Designing a minibinder against a Pedobacter PKD domain-containing protein

The surface this binder covers is a patch of strands and loops on a PKD domain-containing protein from Pedobacter, where exposed hydrophobic side chains lie among polar and charged ones. The binder has 76 residues and lays two helices across the patch.

Target sequence: MKRQLALLILITCSFLACKKETPEVKPEFRTKKTAYYLLEPVEFMNISAEGNYVWDFGDKTSSKEANPTHTYTRPGTYTVTLTLNGQKTEVKTIIVYATLSSYLVVNDTGFDGLDVMAFYTDINGRVTDSLKLGNLAALSKSDTVFTSATIIRLRGIQMGKRTLTEYPLIRNTHNVLSMQ

Starting binder: SPEIKKLIKKLEAELEKLQGRAKAYQKEAIAVARGEEGLSEEEAKKKIQALMIKERAVNIQAGKVQFKLYKAKKQL

Co-folded model of the target and the binder:
């Protein structure tokens, strides 16, 4: 009787331990990259089981959306946590780089560019700031400009026609933008 | 003169082709900058630089054609 009872206890403990050791579905997510530029949107692709999600983006902000898009406003390294049903978590690191670029505008045409302006945009194409460059004589170049922007739209008036051209600004690099 | 009108049409066609090529380079450079090609940061930087050099070379050619077109139209 004692040997049979001890054997039953061992079998039931092993059975309970095996059930507790069975993995539960944990949250899982992906991003397109692990490093981003300042103000570049980060898309979080949630591949978890359905449930209640809480995102901690590591910058004192959060979301309950299934597939949030988040934009960091300061450079740094951020620990992103996805919590499923208040219990299970997945943690990943996102690196956000500071952006500082320089550029100048060259007028490669034989005609003056009038009222040249730079419009700085975010990645979604919304204008966030602007700068007046003024008139840019034929075959001349502007002064060098420094900016944290990553995309610029140059607007000018040449031969009575408005021109508008979009350029990327490469980080930590001097960019030469050819005006049409 | 019929000769000047023929030259104008030739220059307009050439200018349109050059401007189309420059726009294609600009569009590709923006796509690379947005990460649409999945390149590393170093590869993306090199590709954007190459595309913008090519675009400027085309813009220089377009500017020369644009000036010839202006002169031809003044003779009408």
């Amino acid at each position: 009787m004692k040997r049979q009872l001890a054997l039953l206890i061992l079998i039931t403990c092993s059975f309970l331990a095996c059930k507790k050791e069975t993995p539960e579905v944990k949250p899982e997510f992906r991003t397109k990259k692990t490093a981003y530029y300042l103000l570049e949107p980060v898309e979080f692709m949630n591949i978890s089981a359905e449930g209640n999600y809480v995102w901690d983006f590591g910058d004192k902000t959060s979301s309950k959306e299934a597939n949030p898009t988040h934009t960091y406003t300061r450079p740094g390294t951020y620990t992103v946590t996805l919590t499923l049903n208040g219990q299970k978590t997945e943690v990943k690191t996102i690196i956000v780089y500071a952006t500082l670029s320089s550029y100048l505008v060259v007028n490669d045409t034989g005609f003056d560019g009038l009222d040249v302006m730079a419009f700085y945009t975010d990645i979604n194409g919304r204008v966030t700031d602007s700068l007046k460059l003024g008139n840019l004589a034929a075959l001349s170049k502007s002064d060098t400009v420094f900016t944290s922007a990553t995309i610029i739209r140059l607007r000018g008036i040449q031969m009575g026609k408005r021109t508008l051209t979009e350029y990327p600004l490469i980080r930590n690099t001097h960019n030469v933008l050819s005006m049409q | 003169s019929p000769e000047i009108k023929k030259l104008i049409k030739k220059l307009e066609a050439e200018l349109e082709k050059l401007q189309g090529r420059a726009k294609a380079y600009q569009k590709e450079a923006i796509a690379v900058a947005r990460g649409e090609e999945g390149l590393s940061e170093e590869e993306a930087k090199k590709k954007i630089q190459a595309l913008m050099i090519k675009e400027r070379a085309v813009n220089i050619q377009a500017g020369k054609v644009q000036f010839k077109l202006y002169k031809a139209k003044k003779q009408l």

Below, residues numbered above 100 belong to the target and the rest to the binder. The first helix lies mainly over Thr165 to Pro168. The second runs from Ile170, past Asp108 and Ser178, to Phe111 and Met159.

All structures and changes in binding described here come from computer modelling, with no laboratory measurement. Each trial is compared with the parent sequence, meaning the best design up to that point, and its changes are carried forward only if they improve on it.

What does asparagine in place of Ile60 do?

Prediction: The modelled interaction gets weaker. Ile60, on the second helix, rests against Asp108. The variant cannot be placed reliably on the target, so its contacts are unknown, but a polar amide may be a poor substitute for that nonpolar packing.

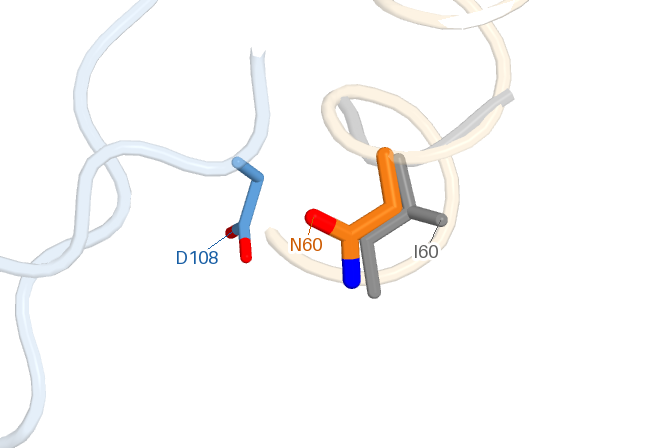
Asparagine in place of Ile60, overlaid on the parent's pose near Asp108, with the old side chain gray, the new one orange and target residues blue. Throughout, dashed lines are the polar contacts of just the one model drawn; the text follows the consensus of the predictions, so the two can differ.

How does the binder fare with asparagine in place of Arg56 and leucine in place of Tyr70?

Prediction: This pair weakens the modelled interaction and leaves the pose uncertain. Arg56 forms a salt bridge with Asp108 and lies against Val106 and Ser178, while Tyr70 covers Phe111 and Met159. Asparagine lacks the charge and reach, and leucine lacks the ring, so either could be responsible.

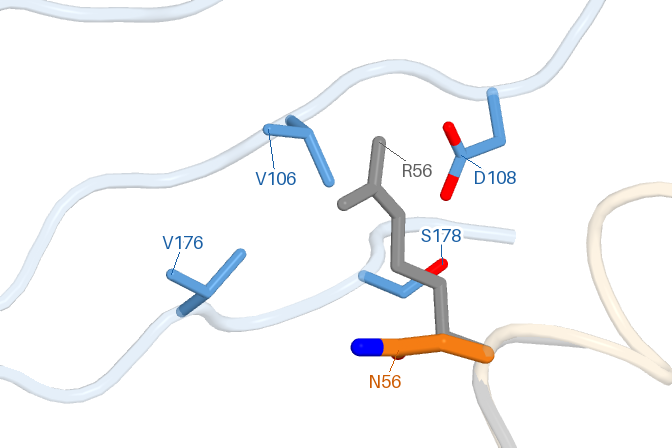
Asparagine in place of Arg56, overlaid on the parent's pose near Val106, Asp108, Val176 and Ser178.

What about lysine in place of Arg56 and phenylalanine in place of Tyr70?

Prediction: The modelled interaction is weaker, with no dependable pose, although both charge and ring are preserved. Arginine's broad guanidinium group may suit Asp108 better than lysine's amine, or tyrosine's hydroxyl may matter. The trial cannot separate these possibilities.

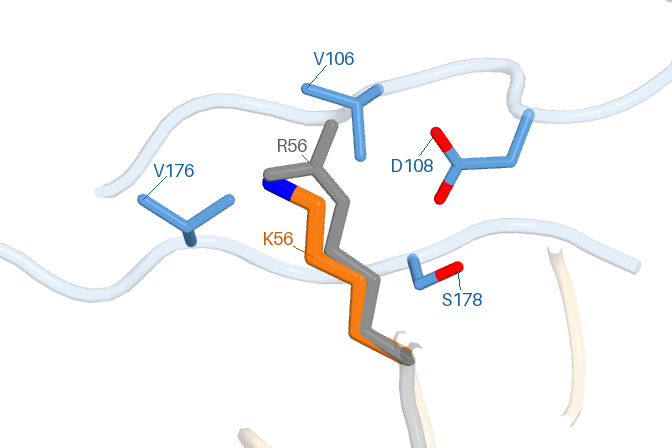
Lysine in place of Arg56, overlaid on the parent's pose near Val106, Asp108, Val176 and Ser178.

What happens with arginine in place of Glu55?

Prediction: The modelled interaction becomes much stronger. Glu55, midway along the second helix, only grazes Tyr167 and Ser178. Arginine lies against Tyr167 and hydrogen bonds to the Ser178 backbone, probably because it is longer and can donate hydrogen bonds where glutamate only accepts them. Arg55 joins the parent sequence.

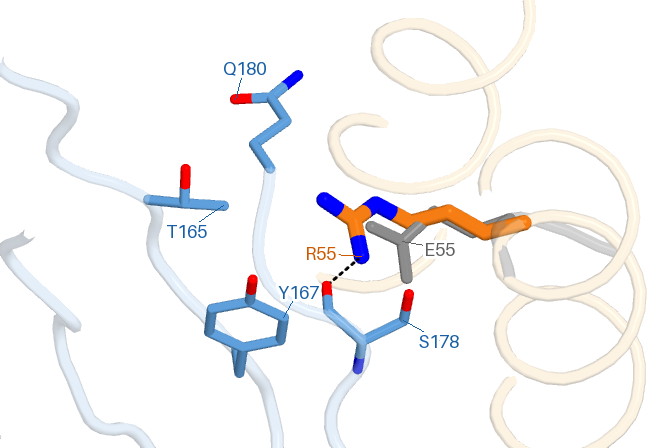
Arginine in place of Glu55, with Thr165, Tyr167, Ser178 and Gln180.

What follows from proline in place of Gln49 and leucine in place of Met52?

Prediction: A much weaker modelled interaction, without a trustworthy pose. In the parent, Gln49 touches Ile170, and Met52 lies over Tyr167 and Pro168. Proline may disrupt the second helix, whose backbone hydrogen bonding it cannot continue, and branched leucine may fit less well than flexible methionine.

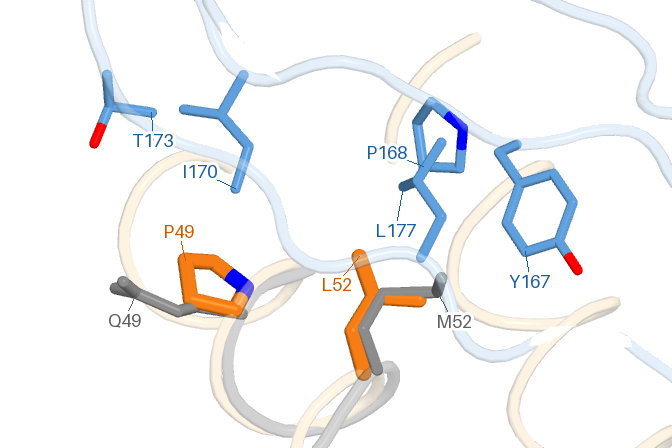
Leucine in place of Met52 and proline in place of Gln49, with Tyr167, Pro168, Ile170, Thr173 and Leu177.

How do glutamate in place of Lys45 and valine in place of Gly63 affect the complex?

Prediction: Together they make the modelled interaction far weaker, and the binder's position becomes uncertain. Lys45 leans on Ile170, while Gly63 just brushes Asp108 and Thr109. Glutamate shortens the first side chain and reverses its charge, and valine adds bulk where there may be little room. Either could account for the loss.

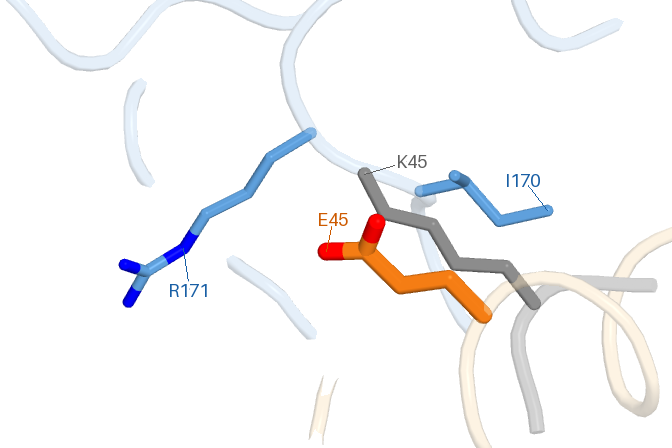
Glutamate in place of Lys45, with Ile170 and Arg171.

What is the effect of phenylalanine in place of Lys45 and tyrosine in place of Ile60?

Prediction: The modelled interaction weakens sharply, and no reliable pose emerges. The original side chains rest on Ile170 and Asp108, respectively. Rigid rings may be too bulky at one or both sites, an idea consistent with position 60 preferring a medium-sized nonpolar residue.

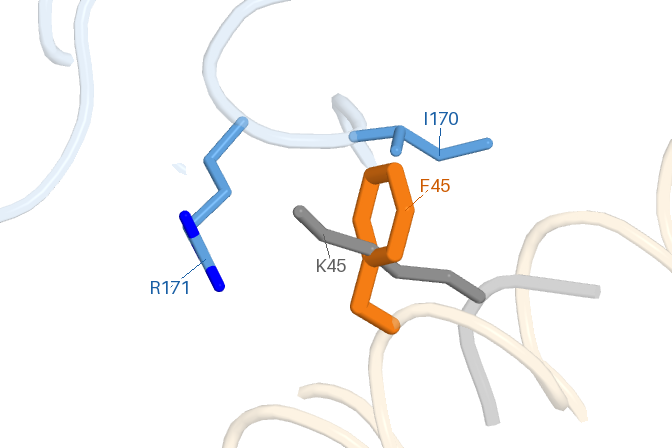
Phenylalanine in place of Lys45, with Ile170 and Arg171.

What comes of isoleucine in place of Ala29?

Prediction: The modelled interaction is much weaker, and the docking is uncertain. Ala29, on the first helix, makes only light contact with Pro168. A light contact need not mean spare room, and isoleucine's branched side chain may push the helix away.

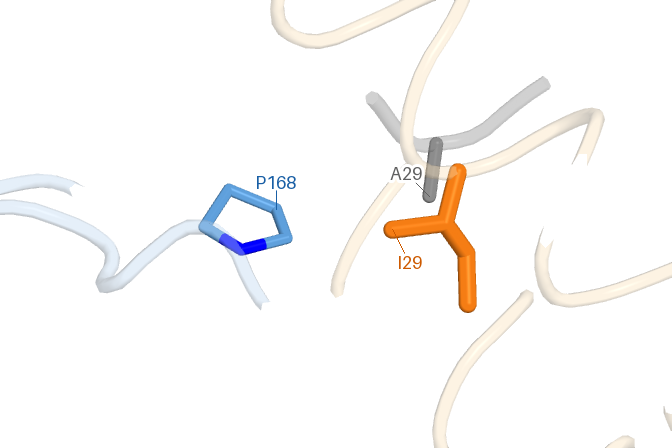
Isoleucine in place of Ala29, with Pro168.

How does methionine in place of Arg55 compare?

Prediction: It gives a weaker modelled interaction. Methionine still lies against Tyr167 but cannot make arginine's hydrogen bond to the Ser178 backbone. Together with the glutamate comparison, this suggests that the position benefits from both a long side chain and a charged, hydrogen-donating tip.

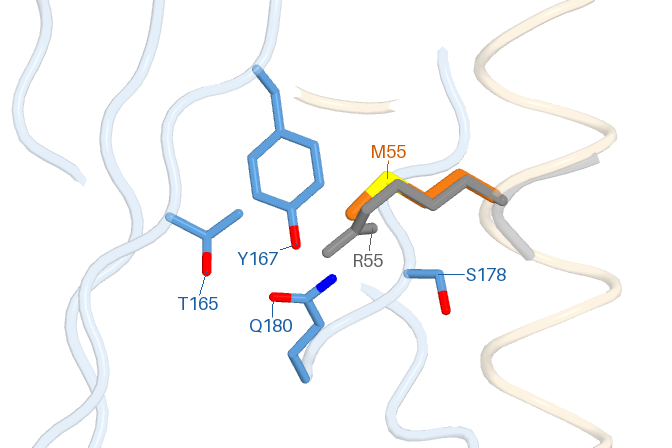
Methionine in place of Arg55, with Thr165, Tyr167, Ser178 and Gln180.

What does arginine in place of Tyr70 bring?

Prediction: The modelled interaction weakens. Arginine keeps tyrosine's contact with Phe111 and adds a hydrogen bond to the Gly110 backbone, but nearby Phe67 loses its own contact with Phe111. The new bond apparently does not make up for poorer packing around that ring.

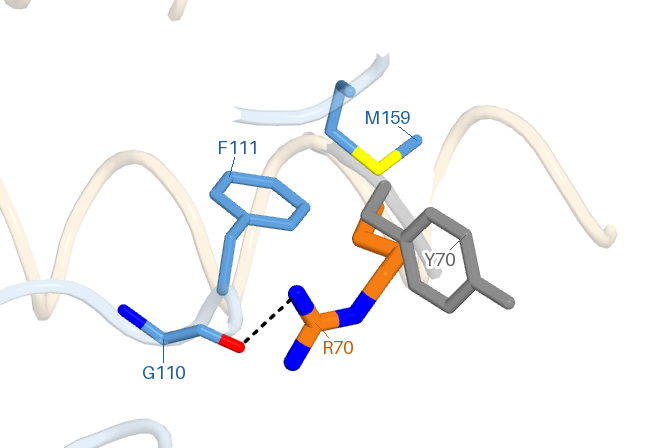
Arginine in place of Tyr70, with Gly110, Phe111 and Met159.

What happens with methionine in place of Ile30 and methionine in place of Phe67?

Prediction: The modelled interaction gets stronger. In the current parent, Ile30 touches Glu166, Tyr167 and Pro168, and methionine extends this to Ile151. Met67 keeps the Phe111 contact and adds Gly110. Elsewhere, Ala33 meets Pro168 and Tyr70 meets Met159, while Arg34 leaves Ile151. Flexible nonpolar chains may follow the surface more closely, though neither can be credited alone. Both enter the parent sequence.

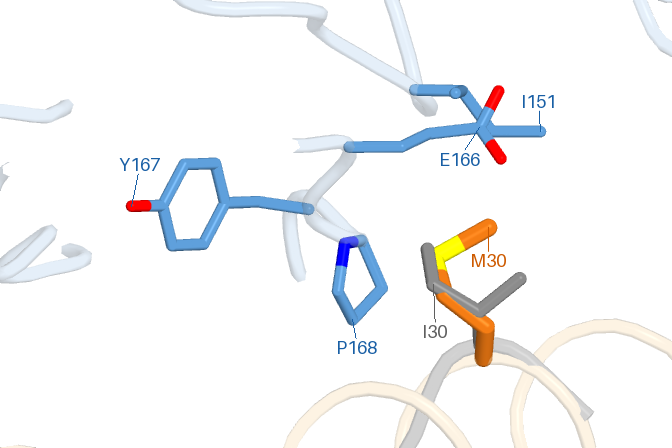
Methionine in place of Ile30, with Ile151, Glu166, Tyr167 and Pro168.

What about lysine in place of Ala22 and phenylalanine in place of Met30?

Prediction: This pair strengthens the modelled interaction. Ala22 has no lasting target contact, whereas lysine reaches from the first helix to hydrogen bond with the Gln180 backbone. Phe30 covers the same residues as methionine, perhaps more snugly. Asn59 gains a hydrogen bond to Gln180, although Gln26 leaves Thr165, Ile48 leaves Pro168 and Arg55 loses its bond to Ser178. Each change's share is unknown, and both are carried forward.

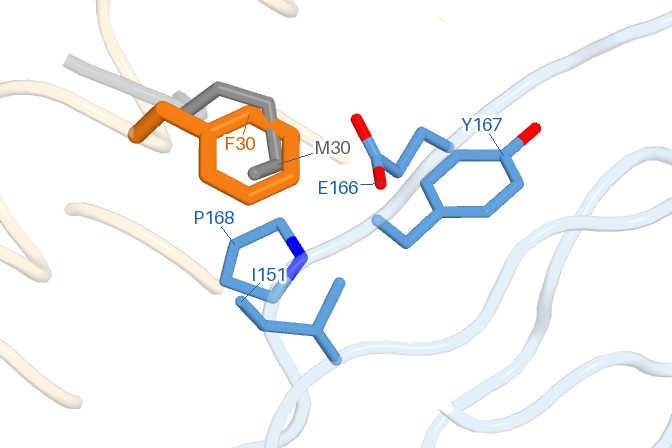
Phenylalanine in place of Met30, with Ile151, Glu166, Tyr167 and Pro168.

How does the design respond to histidine in place of Phe30 and proline in place of Met67?

Prediction: The modelled interaction becomes far weaker. His30 adds a hydrogen bond to the Glu166 backbone but gives up Ile151 and Pro168, and Pro67 keeps Gly110 but loses Phe111. Ala29 also leaves Pro168, and Arg55 trades Tyr167 for the Ser178 backbone, while Arg56 gains packing on Asp108 and Ser178. Lost hydrophobic cover is a plausible cause, as is helix distortion by proline.

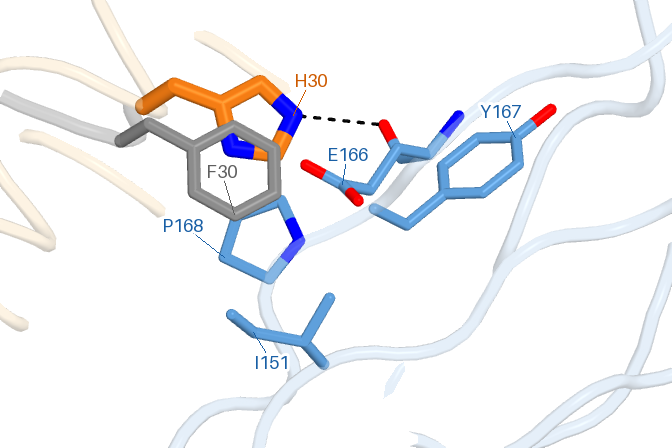
Histidine in place of Phe30, with Ile151, Glu166, Tyr167 and Pro168.

What does lysine in place of Glu41 do?

Prediction: It greatly weakens the modelled interaction. Glu41, near the start of the second helix, forms a salt bridge with Arg171. Lysine instead touches Ile170 and hydrogen bonds to the Arg171 backbone, and the binder shifts. Lys45 gains Thr173 and Ile48 gains Pro168, but Ala29 loses Pro168 and Arg55 loses Tyr167. Replacing an attractive charge pair with like charges probably drives the rearrangement.

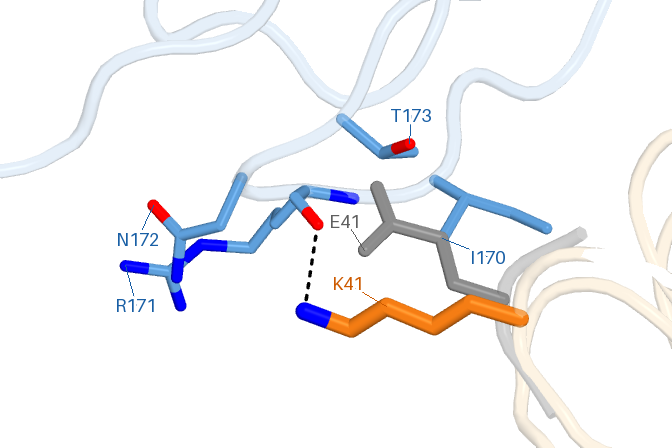
Lysine in place of Glu41, with the old binder overlaid on the new pose beside Ile170, Arg171, Asn172 and Thr173.

What follows from serine in place of Ala33 and threonine in place of Ile48?

Prediction: The modelled interaction stays about the same. Ser33 still touches Pro168 and Thr48 still touches Ile170, though Ala29 slips off Pro168. These two sites seem to accept small polar side chains that preserve their contacts. The parent sequence is retained.

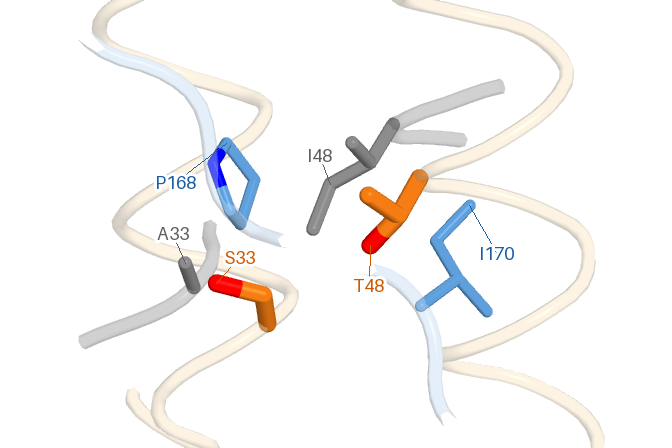
Threonine in place of Ile48 and serine in place of Ala33, with Pro168 and Ile170.

What is the effect of glycine in place of Ala13?

Prediction: The modelled interaction is essentially unchanged. Neither residue makes a steady target contact from this part of the first helix. Glycine generally makes helices less stable, but no clear cost appears here, and the parent keeps alanine.

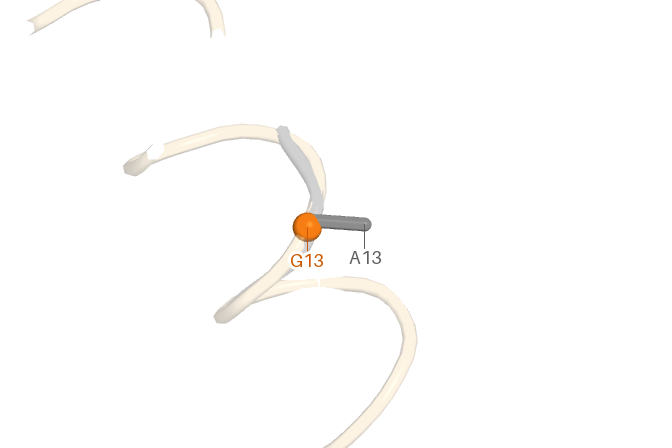
Glycine in place of Ala13, with no target residue close enough to be drawn.

The best design overall has lysine in place of Ala22, phenylalanine in place of Ile30, arginine in place of Glu55 and methionine in place of Phe67. Its modelled interaction is much stronger than the starting binder's, and its interface is predicted with confidence.

Final binder: SPEIKKLIKKLEAELEKLQGRKKAYQKEAFAVARGEEGLSEEEAKKKIQALMIKRRAVNIQAGKVQMKLYKAKKQL

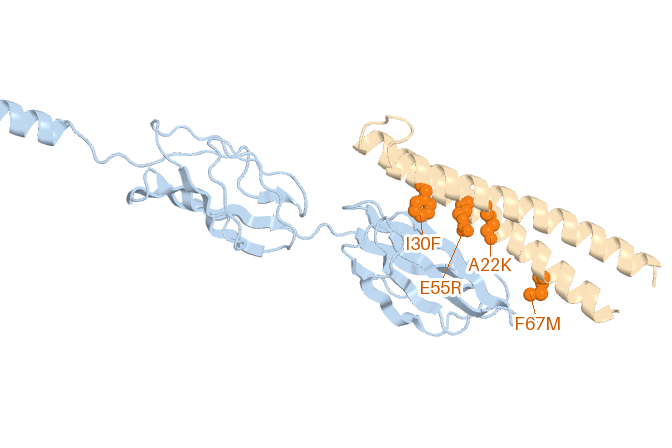
The final complex, with the target pale blue, the binder pale orange and side chains that differ from the start as orange spheres.

The predictions favor a binder that covers two hydrophobic areas. Around the target's Ile151, Tyr167 and Pro168, they favor a large nonpolar residue at binder position 30, small alanine at 29 and methionine at 52. Around Phe111 and Met159, they favor tyrosine at 70 and flexible methionine at 67. The evidence for positions 30, 52 and 67 comes only from paired changes.

Polar contacts complete the interface. Arginine at 55 has the clearest support, and in the final model it packs against Tyr167 and hydrogen bonds to it and to the Gln180 backbone. Glutamate at 41 pairs with Arg171, and arginine at 56 pairs with Asp108, beside nonpolar Ile60. Lys22 and Asn59 supply hydrogen bonds to Gln180, and Lys45 rests on Ile170, though none of these three, nor Arg56, is tested alone. Positions 13, 33 and 48 appear more forgiving.

The predictions argue against bulk at 29, a positive charge at 41, asparagine at 60 and, less directly, proline within the second helix. They also discourage gaining a hydrogen bond at the expense of existing packing or a salt bridge.